# Shaping a minibinder against a cyclase

The starting design is a helical minibinder of 78 residues that lays its fourth helix against the target, a cyclase, with support from its second and third helices and the loop between them.

Target sequence: MHSTLIVARMDPEASLDVARQFAAFDATEMPDRMGTRRRQLFAYRGLYFHLQDFDADNGGELIEEAKSDPRFVRISEDLKPFIQAYDPATWRSPADAMATRFYSWESST

Starting design: SIYSEEEEKRIQEIYDGASDEQKKGLDFAIEQYEKNKPENYPVSNFIEFLKEFVKAESPPERLLDIFLFLIFALQGNQ

Predicted structure:
Amino acid sequence: MHSTLIVARMDPEASLDVARQFAAFDATEMPDRMGTRRRQLFAYRGLYFHLQDFDADNGGELIEEAKSDPRFVRISEDLKPFIQAYDPATWRSPADAMATRFYSWESST
Amino acid sequence: SIYSEEEEKRIQEIYDGASDEQKKGLDFAIEQYEKNKPENYPVSNFIEFLKEFVKAESPPERLLDIFLFLIFALQGNQ
């Protein structure tokens, strides 16, 4: 199980609209195609946090399946009005939106 | 072509060094970049994205990279 934390900006009033977009997307087979096992969204003082847990063992066919489904592109279009880069002037690549994990612990159960 | 000769060579080098699974994502990202021709995301940034993409450790991480690329790189306001 691998986790990523995406940081961006979001008007706090947009949180319900963003949640609805992901709820519709997550009710389909797309999370399985993308390898997503858990999604949690947080808002704090104009910031947006997207914690995603994914199964890194989920197969090499994921990209081919995502390419063939217009919902993969459509959710990015639907989110654009609500979510902006943390610092648009310096954003160059996905790494600029990802928090650095500097500690990790997990129960063995 | 939206690429200079040097840029095309760099993109081709990344592509040729990629695994078959990585090439599926590279094909998609290149298609989307060329379709959109974003004015605020130059080819130099796109080359850095492709380098990052092939360094991702798993297919889900590569899909996440494409997702963020689609949101933040391709459709910033003109």

On binder helix 4, Leu63, Phe67, Leu68 and Ile71 meet a largely nonpolar surface that includes the target's Ile6, Phe22, Met34, Phe72 and Leu79. The binder's Tyr41, Phe49 and Glu52 reach the target stretch from Trp91 to Ala95.

Nothing here is measured: all structures and effects on binding are computed. Each trial alters the current lead, initially the starting design, and its substitutions carry forward only if the variant ranks higher.

## 1. Phe28 to Gln, Gln75 to Asp

Binder Phe28, on helix 2, rests on target Lys67 and Val73, while binder Gln75 touches target Lys80. What happens when they become Gln and Asp?

The variant ranks far lower and has no reliable pose. Losing the ring may remove support beside the main helix, though either substitution could be responsible.

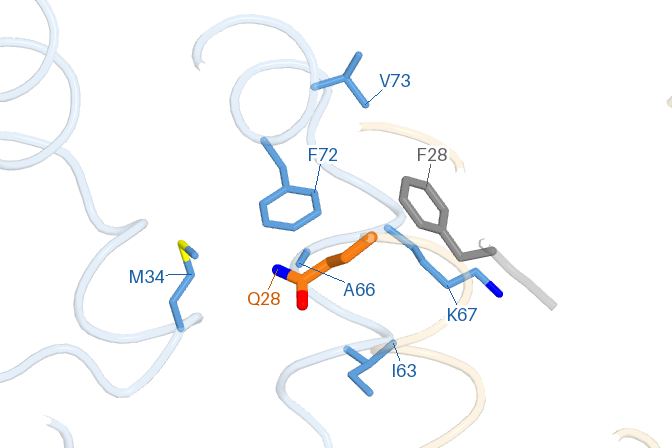
Phe28 to Gln, overlaid on the earlier pose near target Lys67 and Val73, with the old side chain gray, the new one orange and target residues blue. Only one of the repeated predictions is pictured each time, with dashes for its possible hydrogen bonds; the description keeps to bonds found in a majority of the models.

## 2. Pro60 to Gln, Asp65 to Phe

On binder helix 4, Pro60 meets target Phe54 and Leu62, and Asp65 lies against target Pro94. How do Gln and Phe fare in their places?

The pair is predicted to improve binding, and the variant becomes the current lead. Gln60 keeps its neighbors, reaches target His2 and hydrogen-bonds to the backbone of target Asp55. Phe65 covers target Pro94, Ala95 and Met98, a nonpolar patch that probably suits a ring better than a carboxylate. Either change could supply the gain.

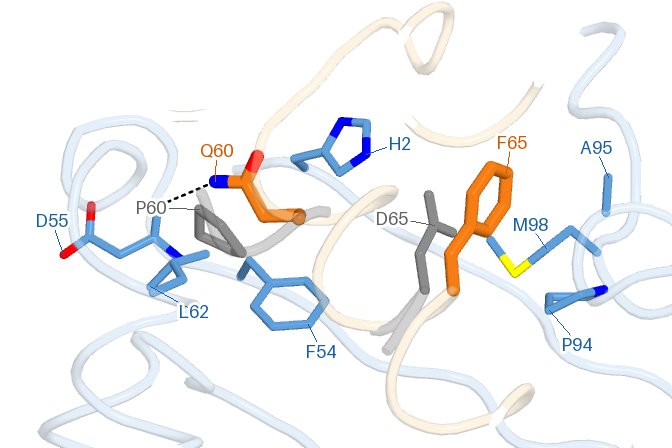
Pro60 to Gln and Asp65 to Phe, with target Phe54, Asp55, Pro94 and Met98.

## 3. Leu68 to Ile, Leu70 to Gln, Ala73 to Arg

Binder Leu68 touches target Ile6, Pro94, Ala97 and Met98; Leu70 meets target Phe72 and Ser76; Ala73 sits on target Trp91. What follows from making them Ile, Gln and Arg?

Predicted binding is sharply reduced. Ile68 keeps the same partners, but Gln70 loses target Phe72. Arg73 leaves Trp91 for a salt bridge with target Glu77, close to the positive target Lys80. Lost packing and charge repulsion may outweigh that bridge.

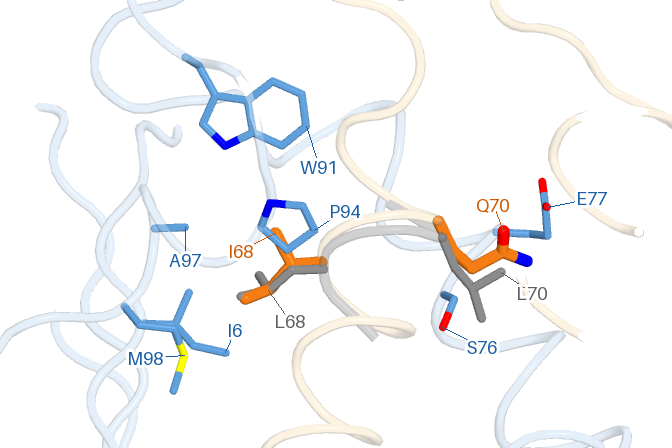
Leu68 to Ile and Leu70 to Gln, with target Ile6, Ser76 and Pro94.

## 4. Leu63 to Asn, Phe72 to Pro

Binder Leu63 nestles among target Met34, Leu62, Ile63 and Phe72. The binder's own Phe72 meets target Ala8, Ile83, Gln84, Ala85 and Trp91. How does the design respond to Asn and Pro here?

It ranks far worse, with no dependable placement on the target. Asn brings an amide into oily surroundings and proline can disrupt a helix, so both are plausible causes.

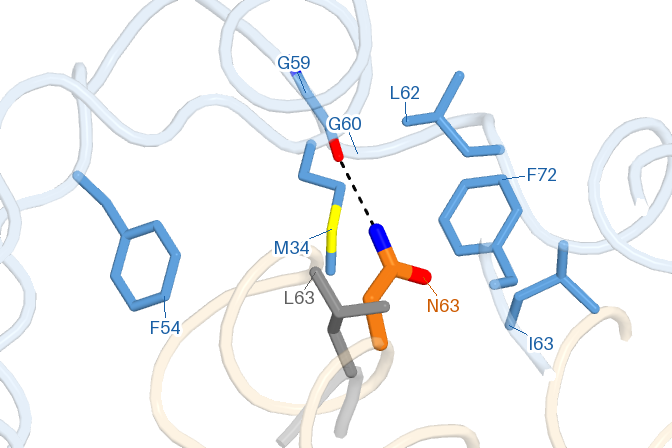
Leu63 to Asn, with target Met34, Leu62, Ile63 and Phe72.

## 5. Glu52 to Asp, Phe72 to Leu, Gly76 to Pro

Binder Glu52 hydrogen-bonds to target Ser93, binder Phe72 lies by target Ala8, Ile83 and Trp91, and Gly76 in the binder's tail has no steady partner. What do Asp, Leu and Pro bring?

This variant ranks higher and becomes the current lead. Asp52 keeps the hydrogen bond and touches target Ala95, Leu72 retains the old partners except Ala8, and Pro76 grazes target Lys80. These small shifts do not clearly explain the gain.

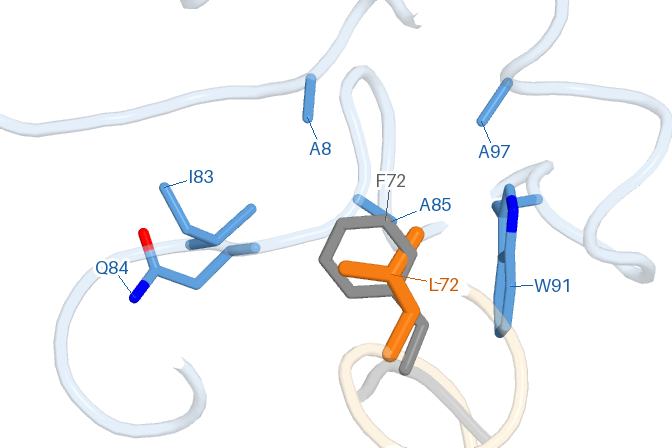
Binder Phe72 to Leu, with target Ala8, Ile83, Ala85 and Trp91.

## 6. Asn45 to His, Phe67 to Leu, Leu72 to Tyr

Binder Asn45 touches target Arg92, Phe67 reaches target Ile6, Phe22, Phe72 and Leu79, and Leu72 meets the target's Ile83 loop and Trp91. What if they become His, Leu and Tyr?

The set is predicted to impair binding severely. His45 and Tyr72 keep their partners, whereas Leu67 touches only target Phe72 and Ser76. The smaller side chain probably leaves nonpolar space unfilled, though its effect is not isolated.

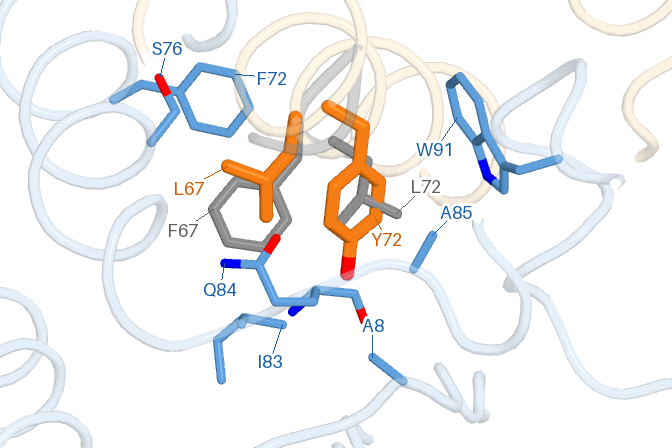
Leu72 to Tyr and Phe67 to Leu, with target Phe72, Ser76, Ile83 and Trp91.

## 7. Phe49 to Trp, Asp52 to Leu, Leu63 to Trp

Binder Phe49 leans on target Pro94, Asp52 hydrogen-bonds to target Ser93, and Leu63 occupies the pocket by target Met34. How do Trp, Leu and Trp compare?

They rank far lower. Trp49 stays on Pro94, but Leu52 cannot make the hydrogen bond, and Trp63 trades target Leu62 for Lys67. Binder Tyr41 and Asn45 also lose packing against target Arg92, suggesting that the added bulk shifts the fit.

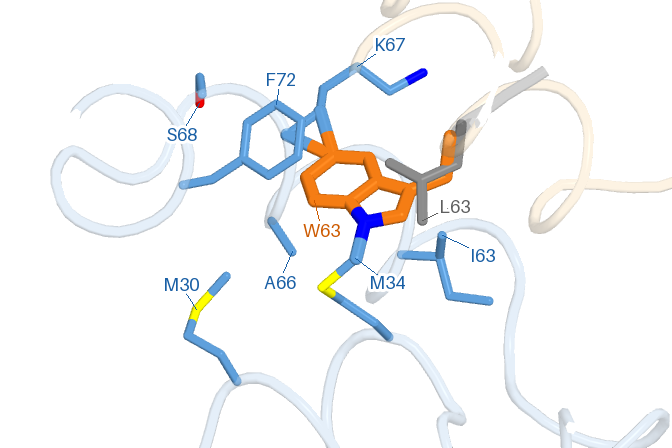
Leu63 to Trp, with target Met34, Ile63, Lys67 and Phe72.

## 8. Leu63 to Ala, Ala73 to Pro

With binder Leu63 in the target's Met34 pocket and Ala73 against target Trp91, what comes of changing them to Ala and Pro?

Predicted binding is greatly reduced. Ala63 loses the pocket and touches only target Lys67, while Pro73 keeps Trp91 and adds target Pro94. An unfilled cavity is a likely cost, and proline may also strain the helix end.

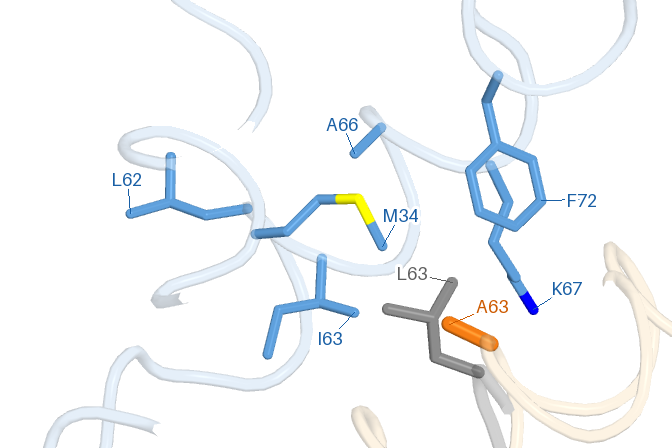
Leu63 to Ala, with target Met34, Leu62, Lys67 and Phe72.

## 9. Gln12 to Arg, Glu48 to Gln, Glu61 to Met

Binder Gln12 has no steady target contact, Glu48 lies against target Arg92, and Glu61 just brushes target Met98. Where do Arg, Gln and Met leave the design?

It ranks better and takes over as the current lead. Arg12 still has no steady partner, Gln48 skims target Arg92 and Ser93, and Met61 settles against Met98. That nonpolar contact may help, as may the binder's less negative charge, but their shares cannot be separated.

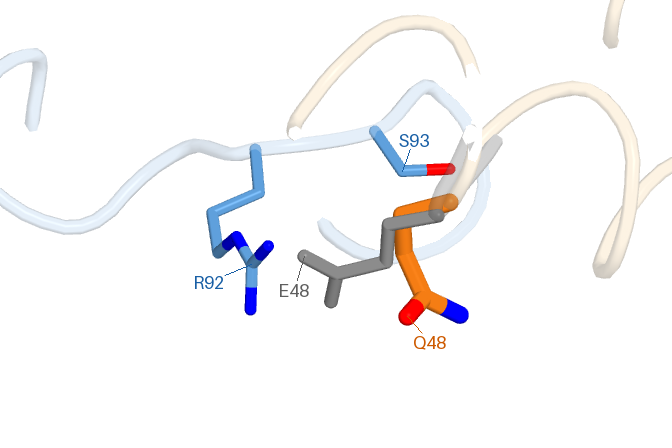
Glu48 to Gln, with target Arg92 and Ser93.

## 10. Lys24 to Tyr, Tyr41 to Asp, Ile71 to Tyr

Binder Lys24 forms a salt bridge with target Glu64, Tyr41 lies on target Trp91 and Arg92, and Ile71 meets target Ser76, Leu79 and Ile83. What is the effect of Tyr, Asp and Tyr?

The variant ranks far worse, and its pose is uncertain. Losing the bridge, losing the ring at position 41 or crowding position 71 could each contribute.

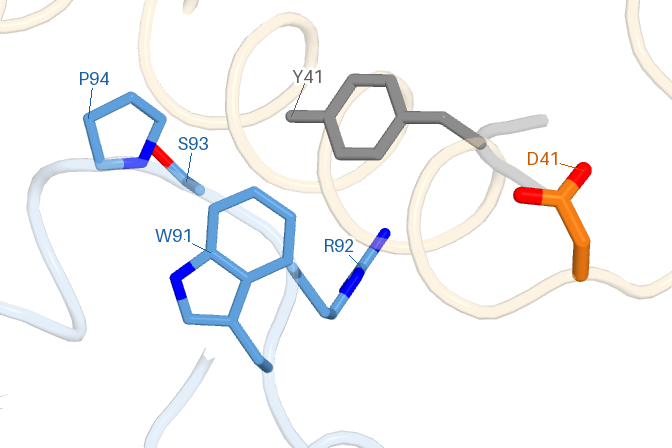
Tyr41 to Asp, overlaid on the earlier pose near target Trp91 and Arg92.

## 11. Phe49 to Lys, Pro59 to Phe

Binder Phe49 touches target Pro94, and Pro59 begins helix 4 against target Gly59, Gly60 and Ile63. How do Lys and Phe behave there?

Together they are predicted to impair binding greatly, and no trustworthy pose emerges. Lys puts a charge at a nonpolar contact, while Phe may be too large so near the target's backbone.

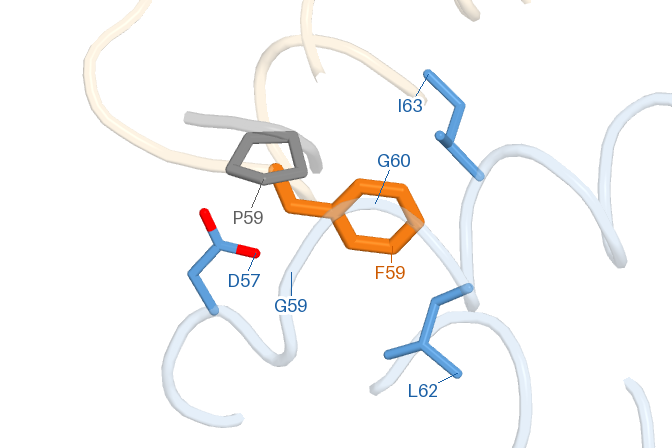
Pro59 to Phe, with target Gly59, Gly60 and Ile63.

## 12. Leu64 to Glu, Phe65 to Met

Binder Leu64 contacts target Thr4 and Phe54, and Phe65 covers target Pro94, Ala95 and Met98. What happens with Glu and Met instead?

Predicted binding is essentially unchanged, so the current lead stays. The new Glu keeps its neighbors, adds Met98 and hydrogen-bonds to target Gln52, which may offset the cost of its charge. Met65 covers the same patch as the ring did.

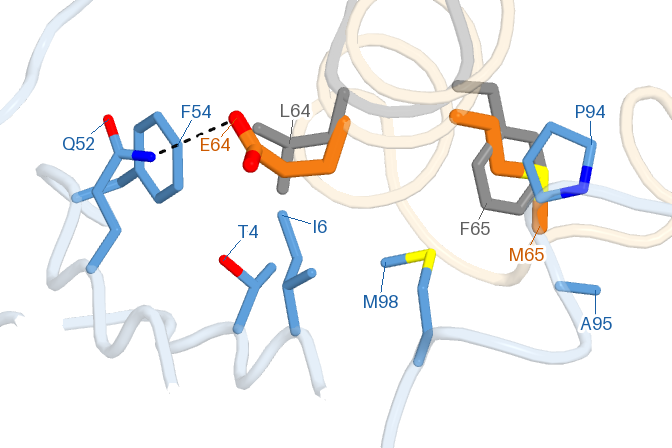
Leu64 to Glu and Phe65 to Met, with target Gln52, Phe54, Pro94 and Met98.

## 13. Tyr41 to Trp, Leu63 to Gln, Phe67 to Asn

Binder Tyr41 sits on target Trp91 and Arg92, Leu63 on target Met34, Ala66 and Phe72, and Phe67 in the pocket by target Phe22. How does the interface take Trp, Gln and Asn?

The design ranks far lower. Trp41 preserves the old contacts and Gln63 stays by Met34, but Asn67 loses target Ile6, Phe22 and Leu79. Polar amides probably suit these nonpolar sites poorly.

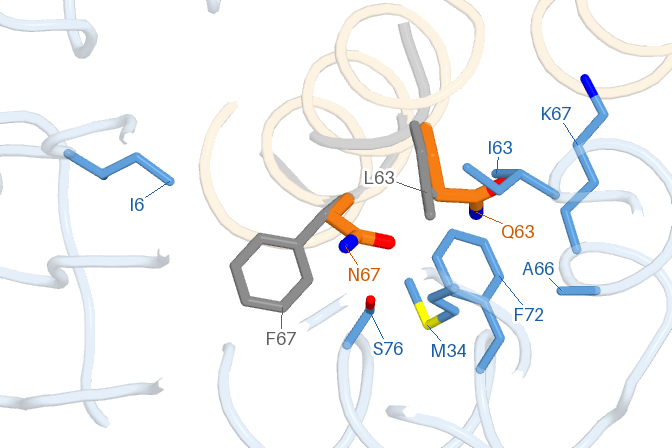
Leu63 to Gln and Phe67 to Asn, with target Ile6, Met34 and Phe72.

## 14. Gln48 to Asn, Arg62 to Ile, Leu72 to Ile

Binder Gln48 skims target Arg92 and Ser93, Arg62 rests on target Ile63, and Leu72 meets the target's Ile83 loop. What do Asn, Ile and Ile change?

Predicted binding is reduced. Asn48 has no steady contact, Ile62 keeps its partner, and Ile72 loses Ile83. Binder Leu63 also parts from target Phe72. Branching nearer the backbone may fit position 72 less well, though other causes remain possible.

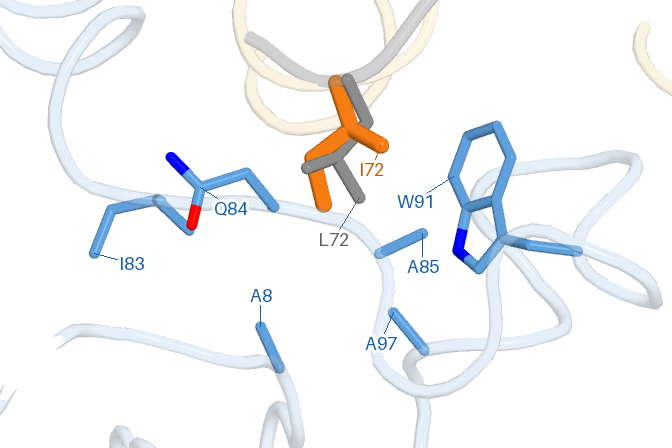
Leu72 to Ile, with target Ile83, Gln84, Ala85 and Trp91.

## 15. Leu63 to Met, Leu68 to Phe, Ile71 to Phe

Binder Leu63 lies by target Met34, Leu68 by target Ile6 and Pro94, and Ile71 by target Ser76, Leu79 and Ile83. How do Met, Phe and Phe perform?

The variant ranks worse. Met63 adds target Leu62 and Ile63, Phe68 adds target His50, and Phe71 adds target Lys80, while binder Leu72 loses target Ala85. The contacts do not explain the drop, although crowding might.

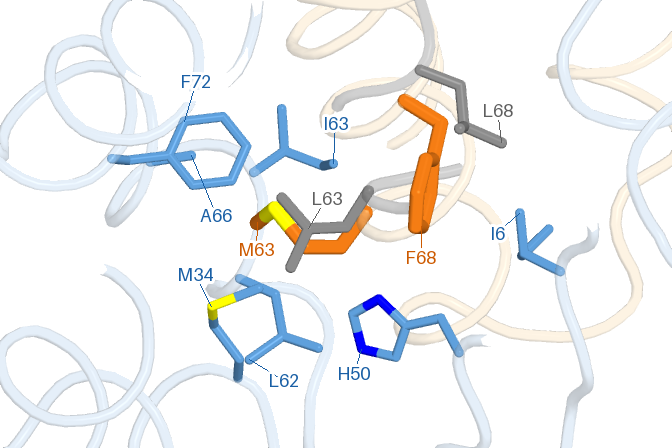
Leu63 to Met and Leu68 to Phe, with target Ile6, Met34, His50 and Phe72.

## 16. Phe65 to Ala, Leu70 to Lys, Ile71 to Trp

Binder Phe65 covers the target's Pro94 patch, Leu70 touches target Ser76, and Ile71 reaches target Leu79 and Ile83. What results from Ala, Lys and Trp?

Predicted binding is much reduced, and the binder cannot be placed with confidence. Stripping nonpolar cover, adding a charge and inserting a bulky ring could each unsettle helix 4.

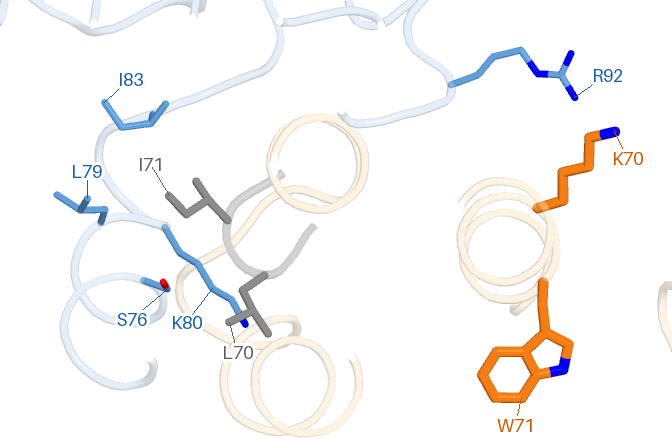
Ile71 to Trp and Leu70 to Lys, overlaid on the earlier pose near target Ser76, Leu79, Lys80 and Ile83.

## 17. Glu21 to Asp, Phe69 to Ser, Leu70 to Phe

Binder Glu21 touches target Gly60, Phe69 grazes target Pro94, and Leu70 meets target Ser76. What if they become Asp, Ser and Phe?

This combination ranks far lower. Asp21 hydrogen-bonds to the Gly60 backbone, Ser69 still grazes Pro94, and Phe70 adds target Val73, while binder Leu74 loses its backbone hydrogen bond to target Lys80. The contacts give no clear cause; perhaps Phe69 supports the binder's own fold.

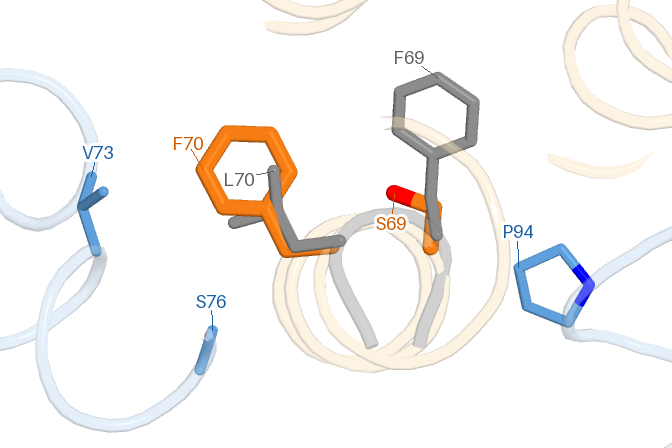
Leu70 to Phe and Phe69 to Ser, with target Val73, Ser76 and Pro94.

## What this target wants

The best design overall comes from trial 9. It carries Gln12 to Arg, Glu48 to Gln, Glu52 to Asp, Pro60 to Gln, Glu61 to Met, Asp65 to Phe, Phe72 to Leu and Gly76 to Pro. It ranks far better than the start, and its interface is predicted with confidence.

Final design: SIYSEEEEKRIREIYDGASDEQKKGLDFAIEQYEKNKPENYPVSNFIQFLKDFVKAESPQMRLLFIFLFLILALQPNQ

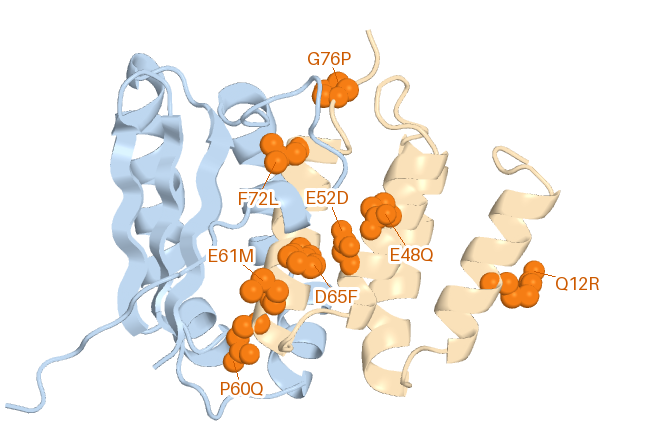
The final complex, with the target pale blue, the binder pale orange and side chains that differ from the start as orange spheres.

Because the substitutions come in groups, preferences at single positions are inferences. The predictions favor a closely fitted, nonpolar face on binder helix 4: Leu63 by target Met34, Phe67 reaching target Phe22, Leu68 on target Ile6, and Ile71 and Leu72 by target Ile83. Position 65 appears to suit Phe or Met over target Pro94 and Met98.

Around this core, the predictions favor binder Tyr41 and Phe49 against target Trp91 and Pro94, and polar side chains with a partner: Asp52 with target Ser93, Gln60 with the target's Asp55 backbone, and Lys24 with target Glu64. Even binder position 64 appears to tolerate Glu, with target Gln52 in reach.

They disfavor designs with polar, tiny or very bulky residues at binder position 63, smaller ones at 67, aromatic rings at 71, replacements for Leu70, or proline at 72 or 73.